Q: The target is a protein-tyrosine phosphatase from Tremellomycetes.

Target sequence: MTTLQPALQPSSVKALSPPPVLVPPINFALVAPGVYRSGHPNRRNFSFLARLGLKAVVYVENADEYRRDGADFVQQHGLALYRFDLSDEEALFSPSGRKKLFEALSVLLDTRNHPLLVHDDTGKAAVTLVCALMRCFQRWALAAVYAEGDMFAGAGGSEGGGVGNAGREFIAMFDPARVELDPAHTPSWIVVG

Starting minibinder: SLEEKAKKFKEKAEELVEKYKDAPPEKLYQALQKETQKAEGDIDYFIKASLISQELFQEAVKQ

Predicted starting complex, target first:
């Protein structure tokens, strides 16, 4: 019904139609093979995300809701959607908080969910925490784990968007061996055993 | 080609690893991310550069 249809411009479509602009979500980065991180995607990002071949989206800010446009994208592309509330760093020091975190890690470290996008609202807070813990599985020195987290905390020019003192303390004390992973489906890039 | 771009990126990233081998890890991380961002206009190149950067950084900082 519009002049945007290809049938209305058959002779030079490639020359007259610039390639689509692909816009990554805020604070987008690759974490490891099969794992991407970001802040909350919106409609401008969906063409970019479609190019990643995702099987799952893991939202770590809120367990009870997900924005409608993102939920529609997930539904349209047949993606799995996992939701966890990891926004309260103090809760990590309770058994129930650790259980939720370990469940999230078991999803993130299961290759049947890869490629996946793990995200929170800003790309700096809960997502930084779970990425830091994945670096513990990779046996990064703690100074390097904090260096990566600090880079993302500073990306928007604000110090208040990152992992707080409770989260940093939890990262320092974290033992990857306590997380139950399916050995048939663990990523090649973590240290097993 | 993507393969040629990736090879050149890896050579540059290896130079950065050597340059910062005795520095705090944040210096190497920042340098690798800065180099990776030069690829952000090309999604395939950006993803490949990101993979190379993460592999090299992991080797430099694992215990």
């Amino acid at each position: 019904m519009t002049t945007l249809q290809p049938a209305l411009q058959p002779s030079s479509v490639k020359a007259l139609s610039p390639p689509p602009v692909l816009v990554p979500p805020i604070n987008f980065a690759l974490v490891a093979p099969g794992v991407y991180r970001s802040g909350h995607p919106n409609r401008r990002n969906f063409s970019f995300l479609a190019r990643l071949g995702l099987k799952a989206v893991v939202y770590v800010e809120n367990a009870d809701e997900y924005r409608r446009d993102g939920a529609d994208f997930v539904q349209q592309h047949g993606l799995a959607l996992y939701r966890f509330d990891l926004s309260d760093e103090e809760a990590l020091f309770s058994p129930s908080g650790r259980k939720k975190l370990f469940e999230a890690l078991s999803v993130l470290l299961d290759t049947r969910n890869h490629p996946l996008l793990v995200h929170d609202d800003t790309g700096k807070a809960a997502v930084t925490l779970v990425c830091a813990l994945m670096r513990c599985f990779q046996r990064w020195a703690l100074a390097a784990v904090y260096a990566e987290g600090d880079m993302f905390a500073g990306a928007g020019g604000s110090e208040g968007g990152g992992v707080g003192n409770a989260g940093r303390e939890f990262i320092a004390m974290f033992d990857p061996a306590r997380v139950e992973l399916d050995p048939a489906h663990t990523p090649s890039w973590i240290v097993v055993g | 080609s993507l393969e040629e771009k990736a090879k050149k990126f890896k050579e540059k990233a290896e130079e950065l690893v050597e340059k910062y081998k005795d520095a705090p890890p944040e210096k190497l991380y920042q340098a690798l991310q800065k180099e990776t961002q030069k690829a952000e206009g090309d999604i395939d190149y950006f993803i490949k550069a990101s993979l190379i950067s993460q592999e090299l950084f992991q080797e430099a900082v694992k215990q």

A: All structures and binding changes discussed here are computed predictions, not measurements.

Q: Binder L51, in helix 3, rests against target L30 and P33. Which way is L51R predicted to shift affinity?

A: Sharply downward. Arginine reaches the same residues, but probably pays for bringing a charge onto a nonpolar patch. The starting design remains the parent.

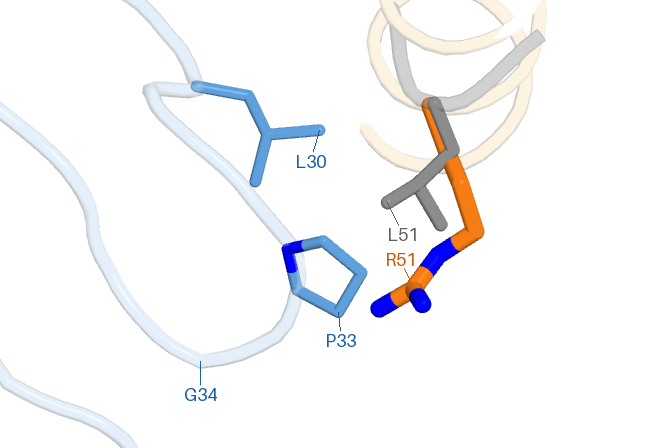
L51R beside target L30, P33 and G34, with the old side chain gray, the new one orange and target residues blue. The close-ups each come from a single predicted structure, whose polar contacts are dashed; some don't hold up in repeat predictions, and the text doesn't count them.

Q: Further along that helix, binder F57 touches target W140 and A144. Could F57K cost the binder some grip?

A: Yes, the modelled grip loosens. Lysine keeps W140 and forms a salt bridge with target E148, but loses A144. Binder Y29 also gives up its hydrogen bond to E148 as neighbouring contacts rearrange. The new charge pair apparently cannot repay those losses.

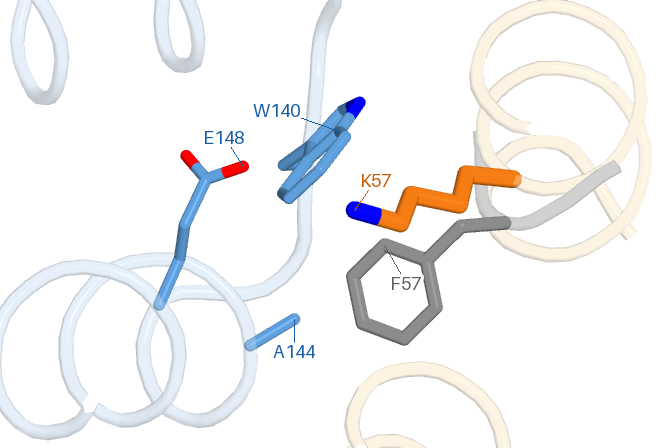
F57K with target W140, A144 and E148.

Q: Binder I43, also in helix 3, lies against target F48, R51 and L52. Does I43E tend to improve or spoil binding?

A: It is predicted to spoil it badly. Glutamate makes a salt bridge with R51 but abandons F48 and L52. Covering those hydrophobic side chains seems to matter more than pairing with the arginine.

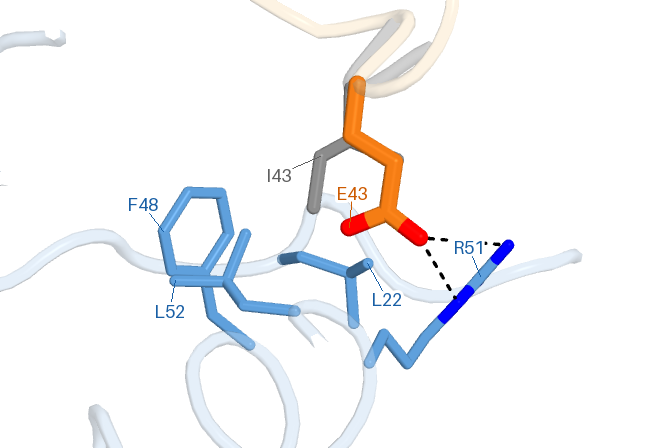
I43E with target L22, F48, R51 and L52.

Q: In helix 2, binder Y29 hydrogen-bonds to target E148 and leans on both it and M151. How does Y29H alter recognition?

A: Predicted recognition becomes much worse. Histidine still touches both residues, but the hydrogen bond is gone, probably because the shorter side chain cannot reach where the tyrosine hydroxyl did.

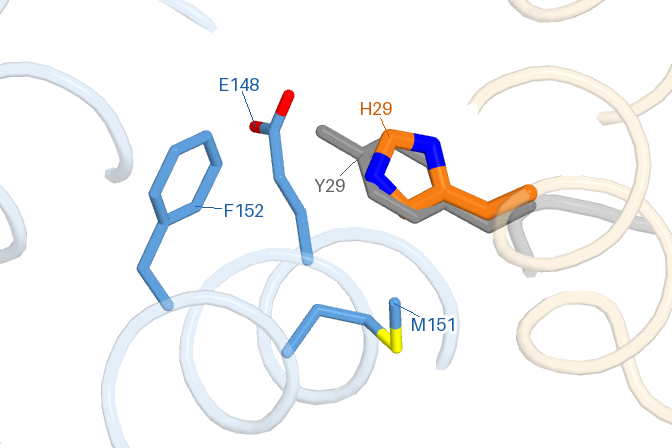
Y29H with target E148, M151 and F152.

Q: Back at binder L51, which contacts target L30 and P33, should the L51Y mutant bind worse than the parent?

A: Yes, far worse in the prediction. Tyrosine has the same partners, so the contacts alone do not explain the drop. Taken with arginine, it suggests that this spot suits a compact, wholly nonpolar side chain.

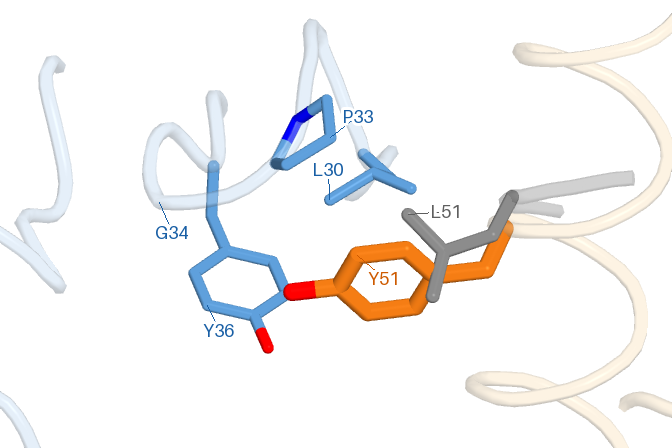
L51Y with target L30, P33, G34 and Y36.

Q: Next door, binder S50 also touches target L30. Which direction does affinity move with S50D?

A: Steeply downward, by the model's estimate. The mutant cannot be placed reliably on the target, so its contacts are unknown. One plausible cause is the cost of stripping water from a carboxylate pressed against leucine.

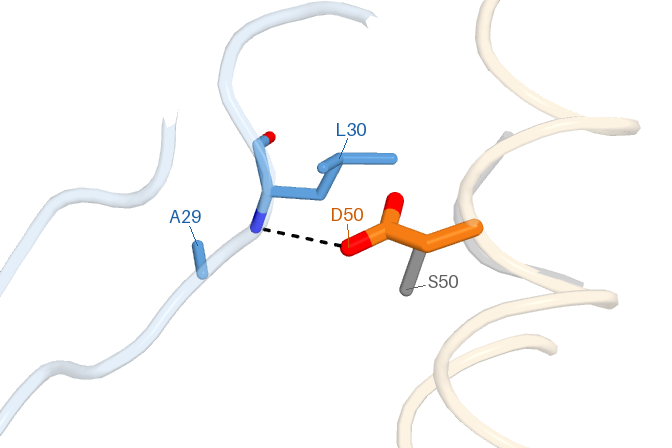
S50D with target A29 and L30.

Q: Binder I47, a turn earlier in helix 3, meets target Y36. What shift in affinity is expected from I47W?

A: A large drop. Tryptophan leaves Y36 and lies against target L30 and P33, which binder L51 already covers. The bulky ring may simply fit this space poorly.

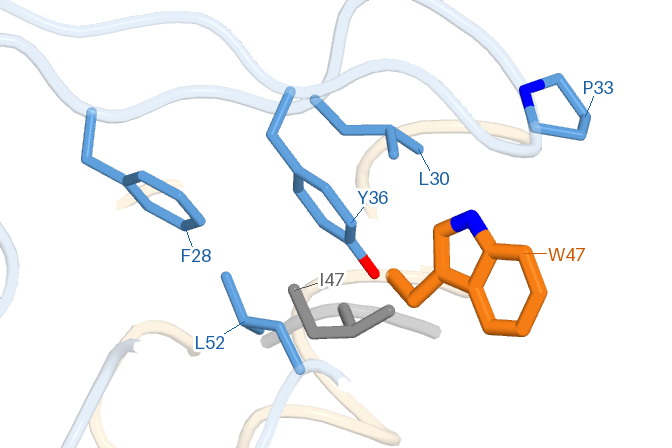
I47W with target F28, L30, P33, Y36 and L52.

Q: Binder E40, in helix 2, makes no lasting contact with the target. Could E40V weaken the grip?

A: No, the predicted grip tightens. Valine settles against target F28 and F48, so a charged residue that contributed no steady contact becomes a hydrophobic one that likely helps bury these rings. E40V is carried forward into the parent.

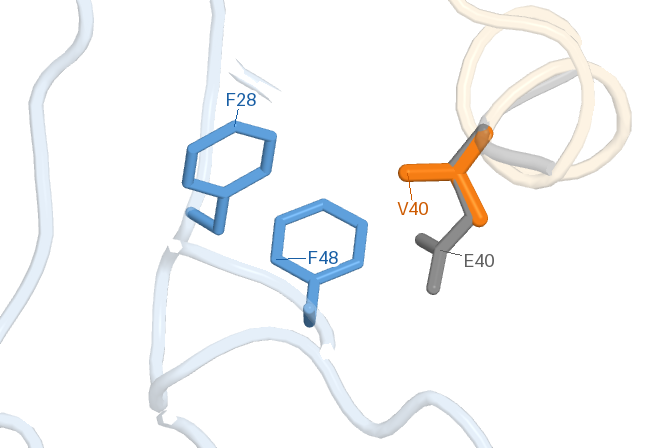
E40V with target F28 and F48, the old binder overlaid on the new pose.

Q: In this parent, binder E26 of helix 2 touches target M151 and D150, close to the aspartate's negative charge. Does E26K help or harm binding?

A: It is predicted to help. Lysine touches the same residues, with no salt bridge evident, so the likely benefit is relief from repulsion between acids. The parent now carries E40V and E26K.

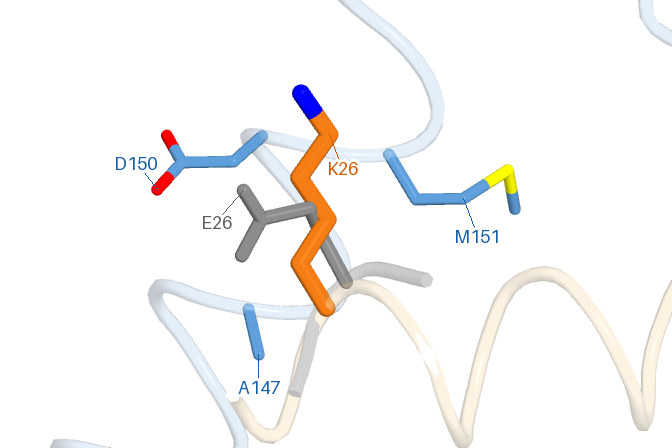
E26K with target A147, D150 and M151.

Q: Binder I43 now sits against target F48 and L52. What does I43W do to recognition?

A: Recognition worsens in the model. Tryptophan keeps both partners and adds target F28 and Y36, but binder V40 loses its hold on F28 and F48. The large ring seems to gain contacts at its neighbour's expense, and the parent keeps isoleucine.

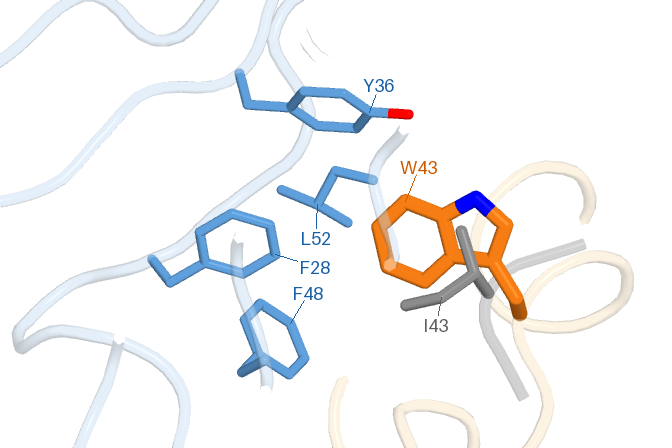
I43W with target F28, Y36, F48 and L52.

Q: Returning to binder F57, against target W140 and A144, should F57L bind worse than the parent?

A: No, it is expected to bind about as well. Leucine retains both contacts and also touches target E148, while binder K26 moves from target D150 and M151 to A147. Given the lysine result, hydrophobic character seems more important here than an aromatic ring. With no clear gain, F57 stays.

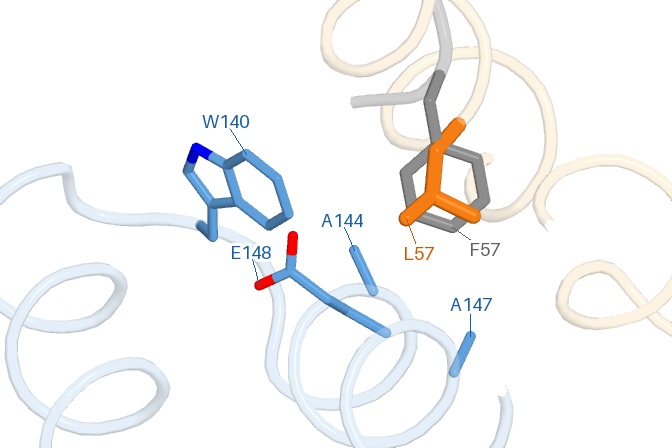
F57L with target W140, A144, A147 and E148.

Q: Binder K26 lies against target D150 and M151. Where does affinity go with K26Y?

A: The predicted affinity stays about level. Tyrosine keeps those partners, and both it and binder F57 pick up target A147. That a neutral residue does as well as lysine supports the idea that removing the acid was what counted. K26 stays.

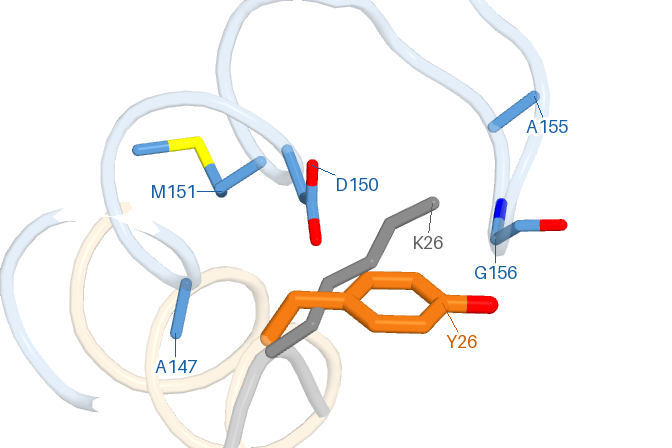
K26Y with target A147, D150, M151, A155 and G156.

Q: Binder Q33, in helix 2, touches target M151. In which direction should Q33I shift affinity?

A: Neither; it is predicted to be essentially unchanged. Isoleucine also touches M151, and binder F57 gains target A147. This contact seems to accept a polar or a nonpolar side chain, and the parent keeps glutamine.

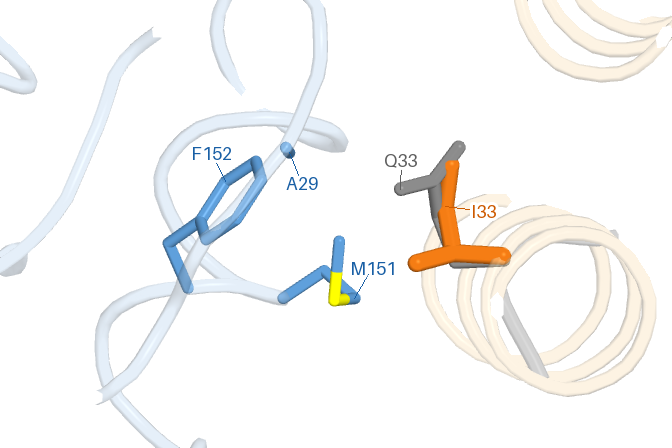
Q33I with target A29, M151 and F152.

Q: Could I43V cost some grip, given that binder I43 contacts target F48 and L52?

A: No, the computed grip is much as before. Valine keeps L52 and loses F48, perhaps cheaply because binder V40 also covers that ring. Alongside glutamate and tryptophan, this points to a preference for a modest aliphatic side chain. I43 stays.

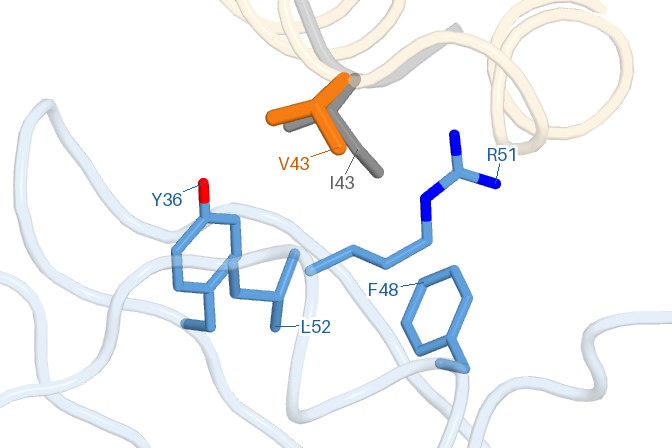
I43V with target Y36, F48, R51 and L52.

Q: Binder Q54, in helix 3, hydrogen-bonds to the backbone of target L30 and V31 and touches W140. Does Q54K tend to improve or spoil binding?

A: The prediction is that it spoils it. Lysine loses those contacts and ends up against target R135, another positive charge. The binder shifts, making some contacts elsewhere but losing others, including the hydrogen bond from its Q37 to the backbone of target F28. Lost backbone bonds and charge repulsion probably both contribute, and the parent keeps Q54.

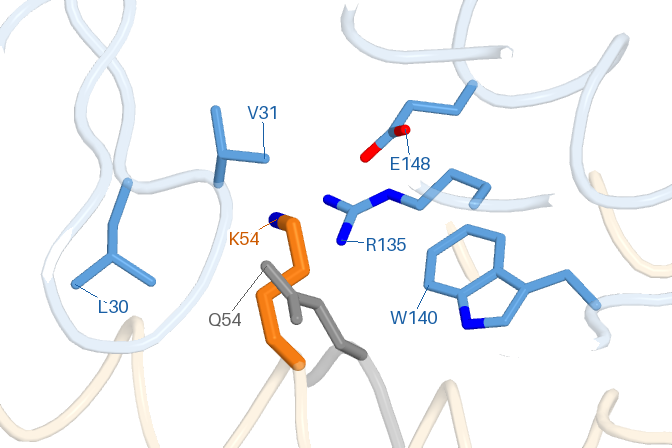
Q54K with target L30, V31, R135, W140 and E148.

Q: Which design comes out best overall?

A: The one carrying E26K and E40V. It is predicted to bind far better than the starting design, with a confidently modelled interface.

Its sequence: SLEEKAKKFKEKAEELVEKYKDAPPKKLYQALQKETQKAVGDIDYFIKASLISQELFQEAVKQ

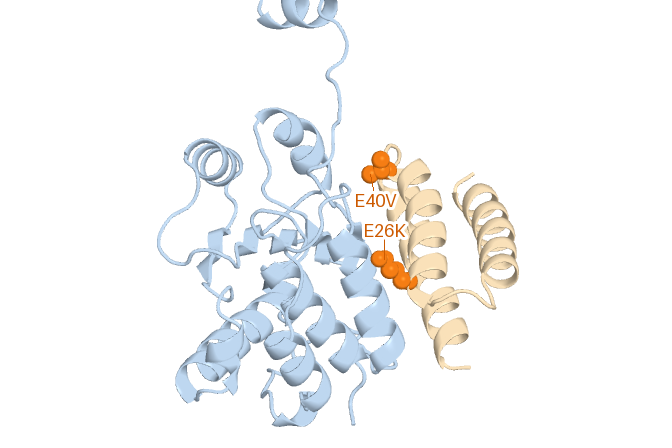
The whole final complex, with the target pale blue, the binder pale orange and the side chains that differ from the start as orange spheres.

Q: What does this target want from a binder?

A: The predictions favor well-fitted hydrophobic side chains on binder helices 2 and 3. Valine at 40 and isoleucine or valine at 43 cover the patch formed by target F28, F48 and L52. Binder I47, S50 and L51 gather around target L30, where the original side chains fare far better than the larger or charged replacements tried. Phenylalanine or leucine at 57 suits target W140 and A144.

Among polar contacts, they favor keeping binder Y29 for its hydrogen bond to target E148, and binder Q54 for its bonds to the backbone of target L30 and V31. Binder position 26 takes lysine or tyrosine, and 33 takes glutamine or isoleucine.

They argue against like charges near target D150 or R135, charges on the nonpolar patches even when a salt bridge forms, and bulky rings at binder positions 43, 47 and 51.